The target is the bacterial ribonuclease VapC: MLVLADTTVLIDYLRNAPSAERLERLLVRGDVVCTTAINIEEIVRGLRSAERGVATRLVAGLVIVPLGAREGWQAGAWRSHFGARGTTLSQAHCLIAAAALSADALLATGNPKDFPMTEIVVEHWPVGR

The starting binder is a nanobody: DVQLVESGGGLVHPGGSLRLSCAASGRTSDLFVMGWFRQAPGKDREFVAAILWFSGSTYYADSVQGRFTISRDNDKNSVYLQMNSLKPEDTAVYYCAASEVLRNVLLPENYDYWGRGTQVTVSS

Computed backbone of the complex, before any changes:
């Protein structure tokens, strides 16, 4: 099973690790966990200095799904489609969703409302304890 | 680089106990996983136990669950394997291993650093 971990899931592990064990179990048991450059940027933007070492080690164990033209076309189509119907999605969320689609990955997120497109499987991982 | 040194191996009767130690030195602040593997003669190296440095979570092979306990002492950069209710099939060379990255802990190829091993013999 391939899981794409959204920023909220990765931050939850860094800050709530004993309680946020789901990500750890996947990695320990040999499931492939991936993320994107956007998720890394979002983590680094808010990273505390004491977290940098652990964050680097966590990311080193993940597969990075590239964002190319294919993902750009898909993300743009979703933003246009949902925007025409009154729902403004962010560029970041649409690119992350496009990466999940390209990788045929389940998208794990603390904020499933940010990912309303039905072409991907979105799983809510509650965060913030 | 990280250096790992095991100690505590020896000969014990079935049902007995041993405590293995693994002292880590060098760039130990980069470690994410430490664990134990064992290798009996003629067999592949197999997973025994692991402890994750950041979270403190522990993992055990089914064959040792309930009998072995892995623990750590962060002040001494050491991990320990308490082995109780030892059986002849536990006879092996026990290796300490460590990785800077969290990947499948069951696979020896995911560990960057290895000790030389310590012999454990359980003999009736």
């Amino acid at each position: 099973m391939l899981v794409l971990a959204d920023t909220t899931v990765l931050i939850d592990y860094l800050r709530n690790a004993p309680s946020a064990e789901r990500l750890e179990r996947l990695l320990v048991r040999g499931d492939v966990v991936c993320t994107t450059a956007i998720n890394i940027e979002e983590i680094v933007r808010g990273l505390r200095s004491a977290e940098r070492g652990v964050a680097t080690r966590l990311v080193a164990g993940l597969v990075i799904v590239p964002l190319g033209a294919r993902e750009g076309w898909q993300a743009g189509a979703w933003r246009s489609h949902f925007g025409a119907r009154g729902t403004t999605l962010s560029q970041a969320h649409c690119l992350i969703a496009a990466a999940a689609l390209s990788a045929d990955a389940l998208l794990a997120t603390g904020n499933p409302k940010d990912f309303p497109m039905t072409e991907i499987v979105v799983e809510h991982w509650p965060v913030g304890r | 680089d990280v250096q790992l040194v095991e100690s505590g191996g020896g000969l014990v009767h079935p049902g007995g106990s041993l405590r293995l130690s693994c002292a880590a030195s060098g760039r130990t602040s980069d470690l994410f996983v430490m664990g134990w593997f064992r290798q009996a003669p003629g067999k592949d190296r197999e997973f025994v136990a692991a402890i994750l440095w950041f979270s403190g979570s522990t993992y055990y092979a089914d064959s040792v669950q309930g009998r072995f306990t892995i623990s750590r002492d962060n002040d001494k950069n050491s991990v320990y394997l308490q082995m109780n209710s030892l059986k002849p099939e536990d006879t092996a060379v026990y290796y300490c291993a460590a990785s800077e990255v969290l990947r499948n802990v069951l696979l020896p190829e995911n560990y960057d650093y290895w000790g030389r091993g310590t012999q454990v013999t359980v003999s009736s």

The site comprises helical target residues Y13, L14, E24, R25, L27, V28, R29, V54, R57, L58, A60 and G61, and loop residues A17, P18 and G30. Numbering is sequential along each chain, with no antibody scheme applied. All structures and changes in binding described here come from computation, not measurement. Each round mutates the template, the best nanobody so far, and is compared with it.

Round 1. In CDR2, binder L52 rests against target E24. What does L52I do?

Result: A large predicted gain, and L52I enters the template. Isoleucine keeps the contact, while binder L102 now also meets target E24 and the backbone of binder S29 hydrogen-bonds to target R57. The β-branched side chain may seat the neighbouring loops better.

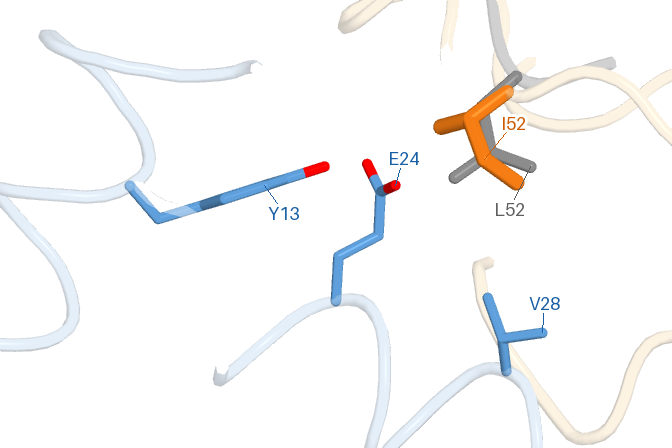
L52I near target Y13, E24 and V28, with the old side chain gray, the new one orange and target residues blue. Each close-up shows one of several predicted models, with close polar atoms joined by dashes; the text follows the consensus of the predictions, so the two can differ.

Round 2. Binder Y59 hydrogen-bonds to target E24 and lies against V28. Binder E100 grazes target R57, and binder N104 pairs backbones with target L27 and touches G30. How does Y59K+E100K+N104G fare?

Result: Predicted binding is far weaker, and the template stays. No reliable pose emerges, so contacts cannot explain the loss, and no single mutation can be blamed.

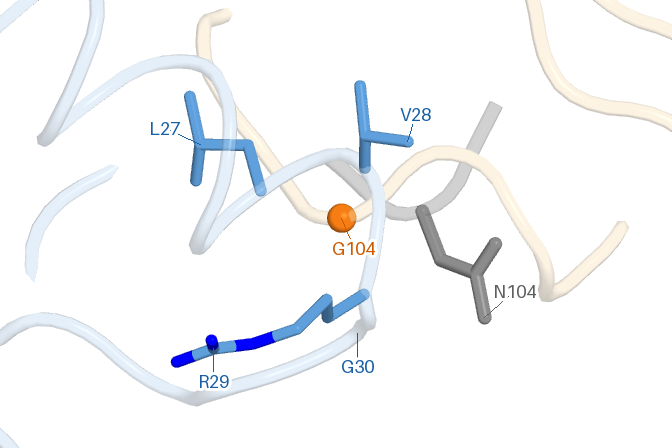
N104G beside target L27, V28, R29 and G30.

Round 3. In CDR3, binder L102 sits against target E24 and L27. What follows from L102G?

Result: The mutation is predicted to destabilize the complex greatly and is dropped. The pose is too uncertain to read, but glycine probably removes needed nonpolar packing and loosens the loop.

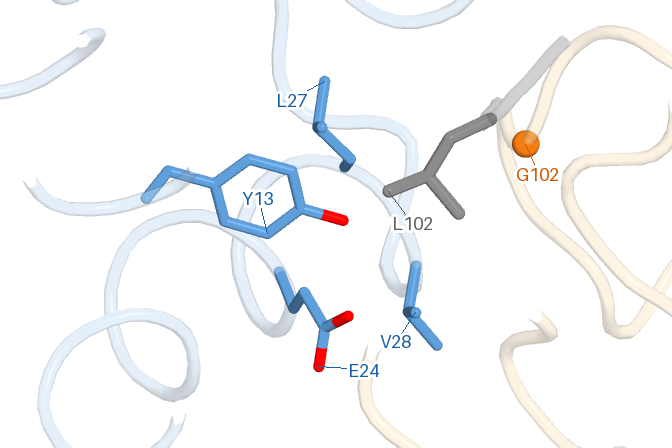
L102G with target Y13, E24, L27 and V28.

Round 4. Binder L106, in CDR3, has no consistent contact with the target. What is the effect of L106Y?

Result: L106Y is predicted to improve binding and joins the template. Tyrosine reaches target V28, so its longer, flat side chain probably covers nonpolar surface that leucine misses.

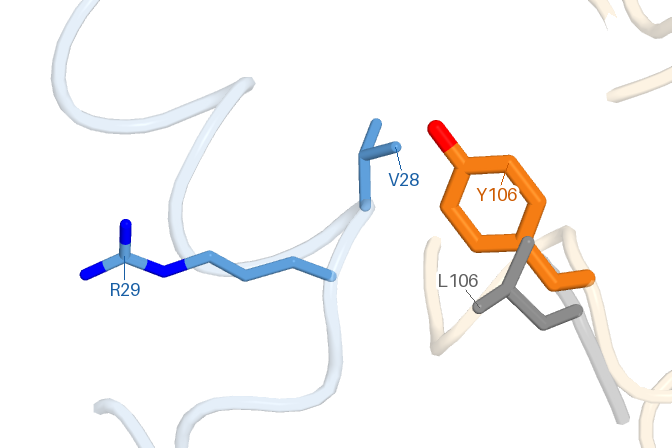
L106Y near target V28 and R29.

Round 5. Binder Y59 touches target E24 and V28, binder V101 touches target A60, and binder Y106 touches target V28. What happens with Y59K+V101M+Y106P?

Result: A large predicted loss, with no trustworthy pose; the template is unchanged. Removing both tyrosines from target V28 may be costly, but the three effects cannot be separated.

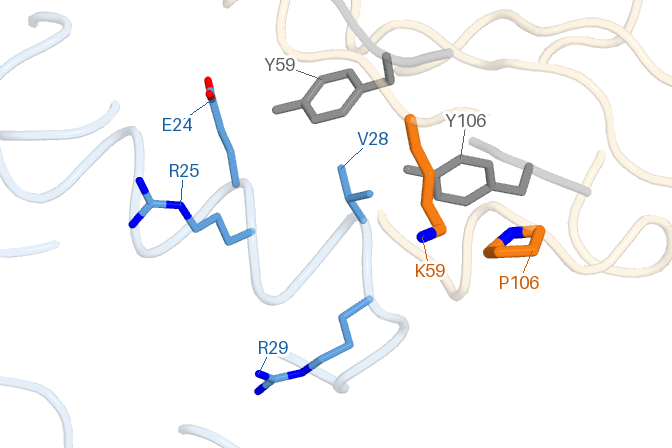
Y59K and Y106P with target E24, R25, V28 and R29.

Round 6. In CDR1, binder F32 lies against target V54, R57 and L58. Binder Y59 contacts target E24 and V28, while binder R103 skims target L27, V28 and A60. How does F32T+Y59L+R103Y compare?

Result: The predicted effect is strongly negative, and the set is discarded. Binder Y103 gains a hydrogen bond to the backbone of target G30. However, binder T32 retains only target R57, binder L59 cannot hydrogen-bond to target E24, and CDR2 loses target L14, A17 and P18. These losses plausibly outweigh the additions, though no mutation is isolated.

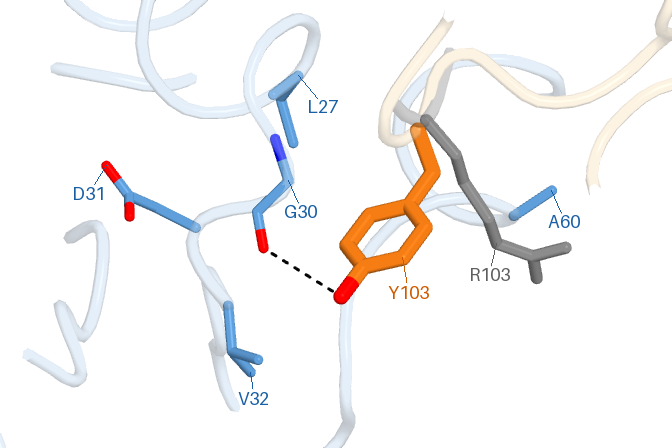
R103Y among target L27, G30, D31, V32 and A60.

Round 7. Binder V105 packs against target V28, and their backbones share a hydrogen bond. What does V105I bring?

Result: Predicted binding is about the same, so the template keeps valine. Both interactions persist, and binder L102 also reaches target V28. Either β-branched residue appears to serve.

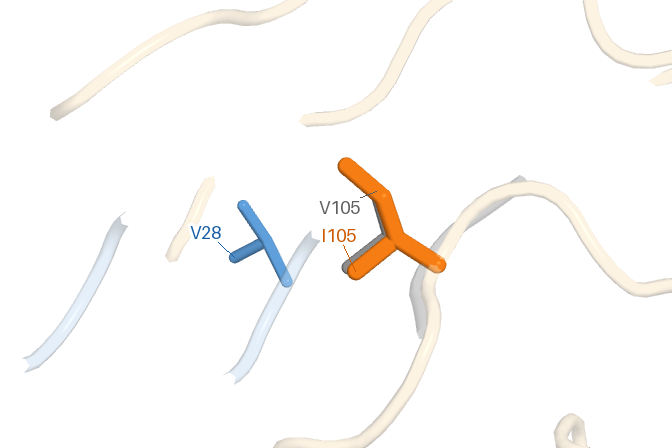
V105I beside target V28.

Round 8. Binder V101 rests on target A60. How does V101L perform?

Result: The predicted effect is neutral, and the mutation is set aside. Leucine holds the same contact, and binder L102 adds one with target Y13. The small alanine may offer little more surface to bury.

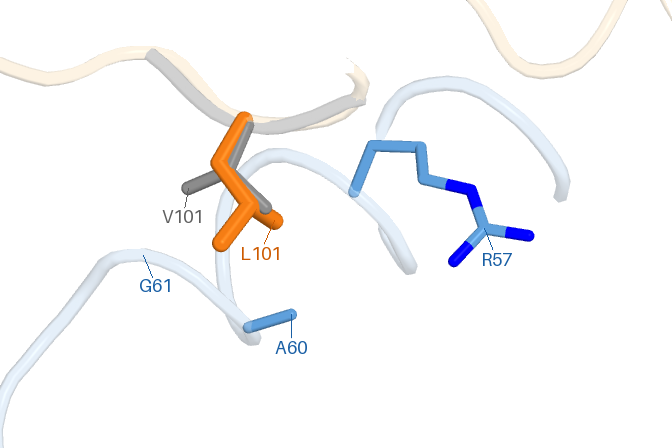
V101L near target R57, A60 and G61.

Round 9. Binder P108, in CDR3, makes no lasting target contact. What comes of P108A?

Result: There is no appreciable predicted change, and proline stays. Alanine also remains clear of the target, and the loop seems not to need the rigid ring.

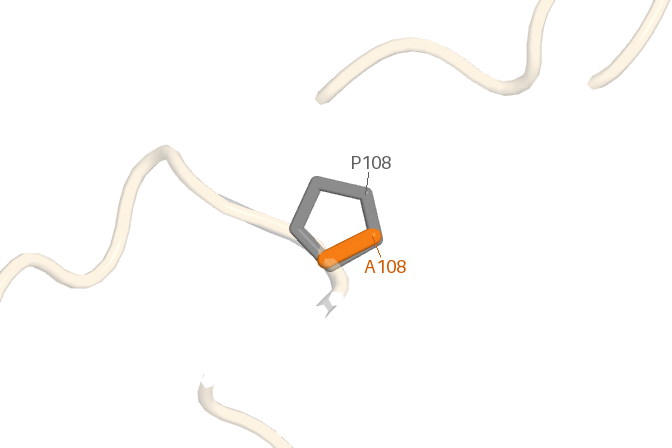
P108A, with no target residue close enough to draw.

Round 10. Binder L102 contacts target E24 and L27. What does L102F do?

Result: It is predicted to impair binding severely and is rejected. Phenylalanine touches more of the target, namely Y13, E24, L27 and V28, yet binder F54 loses target A17 and binder S55 loses target P18. The ring may wedge CDR2 away. Taken with L102G, this suggests a space that suits leucine's size.

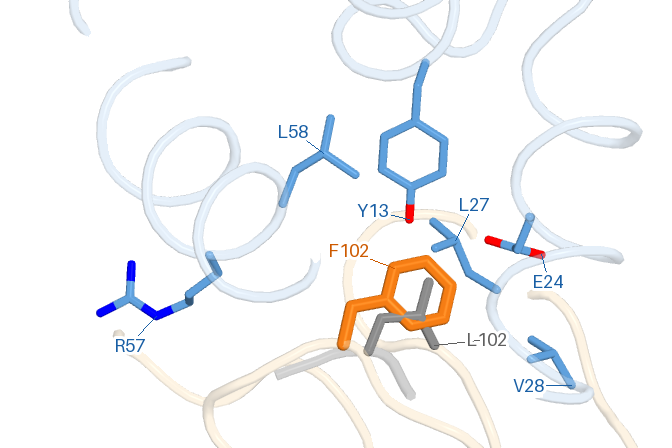
L102F amid target Y13, E24, L27, V28, R57 and L58.

Round 11. Binder R103 only brushes target L27, V28 and A60. What is the effect of R103K?

Result: Predicted binding holds steady, and arginine is retained. Lysine keeps the positive charge and grazes target L27 and V28, so little seems to depend on arginine's particular shape.

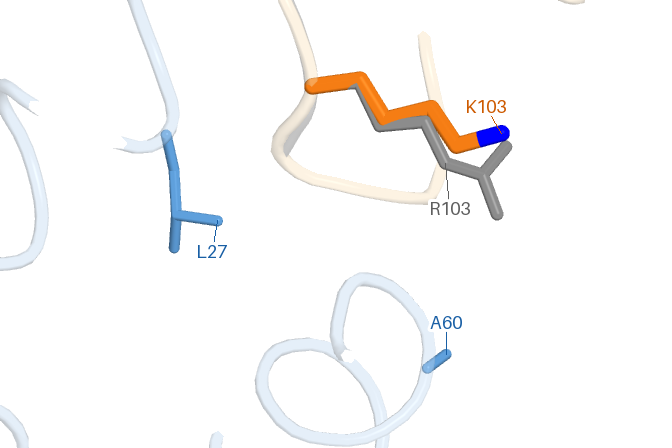
R103K near target L27 and A60.

Round 12. Binder N104 pairs backbones with target L27, hydrogen-bonds to the backbone of target R29, and packs against R29 and G30. How does N104I fare?

Result: The predicted loss is large, so asparagine remains. Isoleucine keeps only the contact with target G30. Binder V105 also loses its backbone bond to target V28, and CDR2 loses target A17 and P18. A branched, nonpolar side chain probably cannot satisfy this exposed target backbone and distorts the loop.

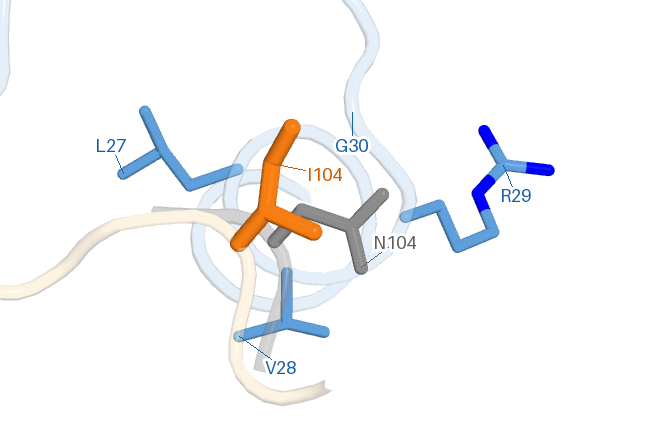
N104I beside target L27, V28, R29 and G30.

Round 13. In CDR2, binder W53 has no regular target contact. Binder V101 meets target A60, and binder V105 packs and hydrogen-bonds with target V28. What happens with W53L+V101L+V105I?

Result: Predicted binding is stronger, and all three enter the template. Their own contacts are unchanged, but binder L102 gains target Y13 and binder Y106 moves from target V28 to R29. Since V101L and V105I are each neutral alone, the benefit may come from W53L or from the combination; the contacts do not settle which.

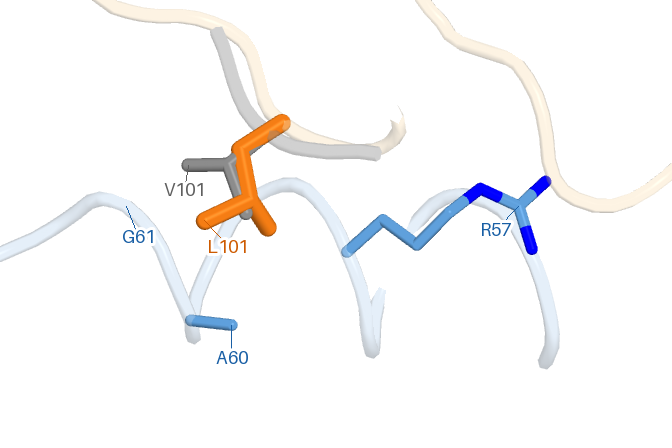
V101L with target R57, A60 and G61.

Round 14. In CDR1, binder L31 makes only glancing contact with target R57. What follows from L31W?

Result: The predicted effect is negligible, and the template stands. Tryptophan likewise just skims target R57, so its extra bulk probably goes unused.

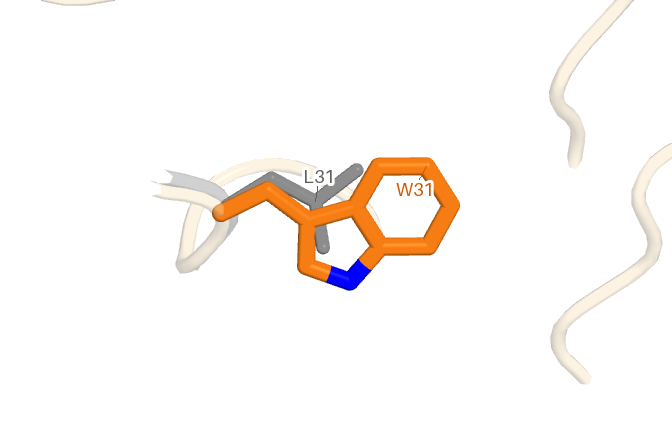
L31W, with no target residue near enough to draw.

Round 15. Binder F54 lies against target Y13, L14, A17 and V54. Binder E100 grazes target R57, and binder L102 packs against target Y13, E24 and L27. How does F54I+E100S+L102G compare?

Result: The set is predicted to destabilize the complex sharply and is not kept. The nanobody shifts: its I54 meets target Y13, R57 and L58, while its S100 and G102 hardly engage. Binder F32 leaves target V54, R57 and L58 for L27. L102G, already damaging alone, could account for much of this.

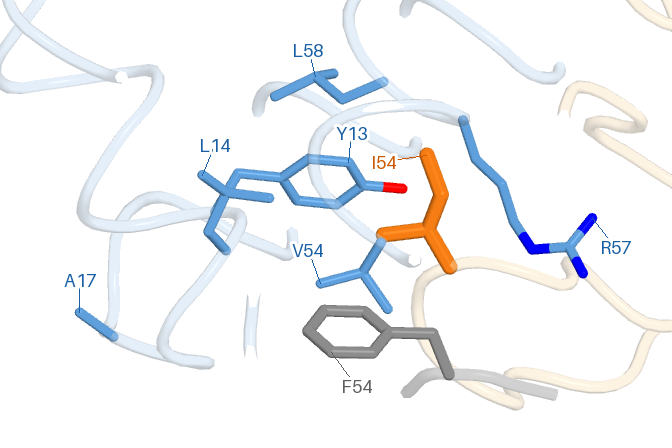
F54I among target Y13, L14, A17, V54, R57 and L58.

Round 16. Binder F54 covers target Y13, L14, A17 and V54. What does F54N do?

Result: A predicted loss, leaving the template as it is. Asparagine only brushes target Y13 and V54, while binder F32 loses target V54 and binder S55 loses target P18. A small polar amide probably leaves this hydrophobic patch poorly covered.

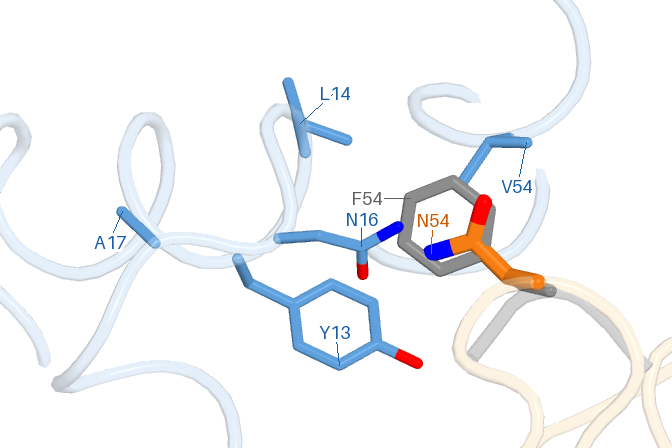
F54N near target Y13, L14, N16, A17 and V54.

The best design carries L52I+W53L+V101L+V105I+L106Y, with a confidently modelled interface and a large predicted gain over the start: DVQLVESGGGLVHPGGSLRLSCAASGRTSDLFVMGWFRQAPGKDREFVAAIILFSGSTYYADSVQGRFTISRDNDKNSVYLQMNSLKPEDTAVYYCAASELLRNIYLPENYDYWGRGTQVTVSS

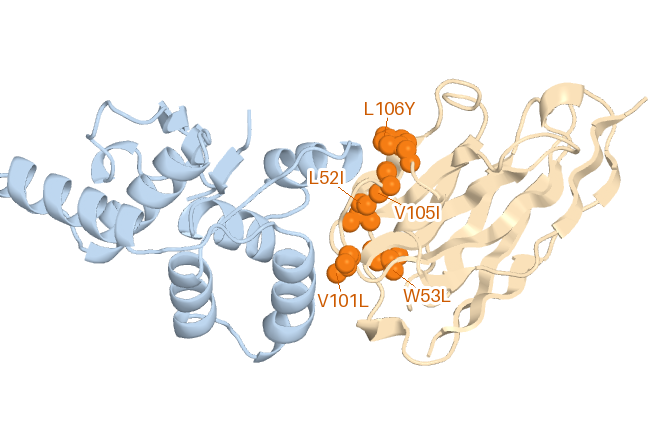
The whole final complex, with the target pale blue, the binder pale orange and side chains that differ from the start as orange spheres.

For this target, the predictions favor nonpolar side chains of the right shape around a few hydrogen bonds. Binder position 54 suits an aromatic ring over target Y13, L14, A17 and V54. Position 102 suits leucine against target Y13, E24 and L27, and isoleucine is preferred to leucine at 52. Binder N104 and a β-branched residue at 105 bond to the backbone of target L27 and V28, with tyrosine favored at 106.

Binder S55, S57 and Y59 hydrogen-bond to target E24, and binder F32 covers target V54, R57 and L58. These look worth keeping, though none is tested alone. Binder positions 31, 101, 103 and 108 tolerate L31W, V101L, R103K and P108A. The predictions argue against glycine or phenylalanine at 102, isoleucine at 104 and asparagine at 54, and against adding contacts that cost CDR2 its hold on target A17 and P18.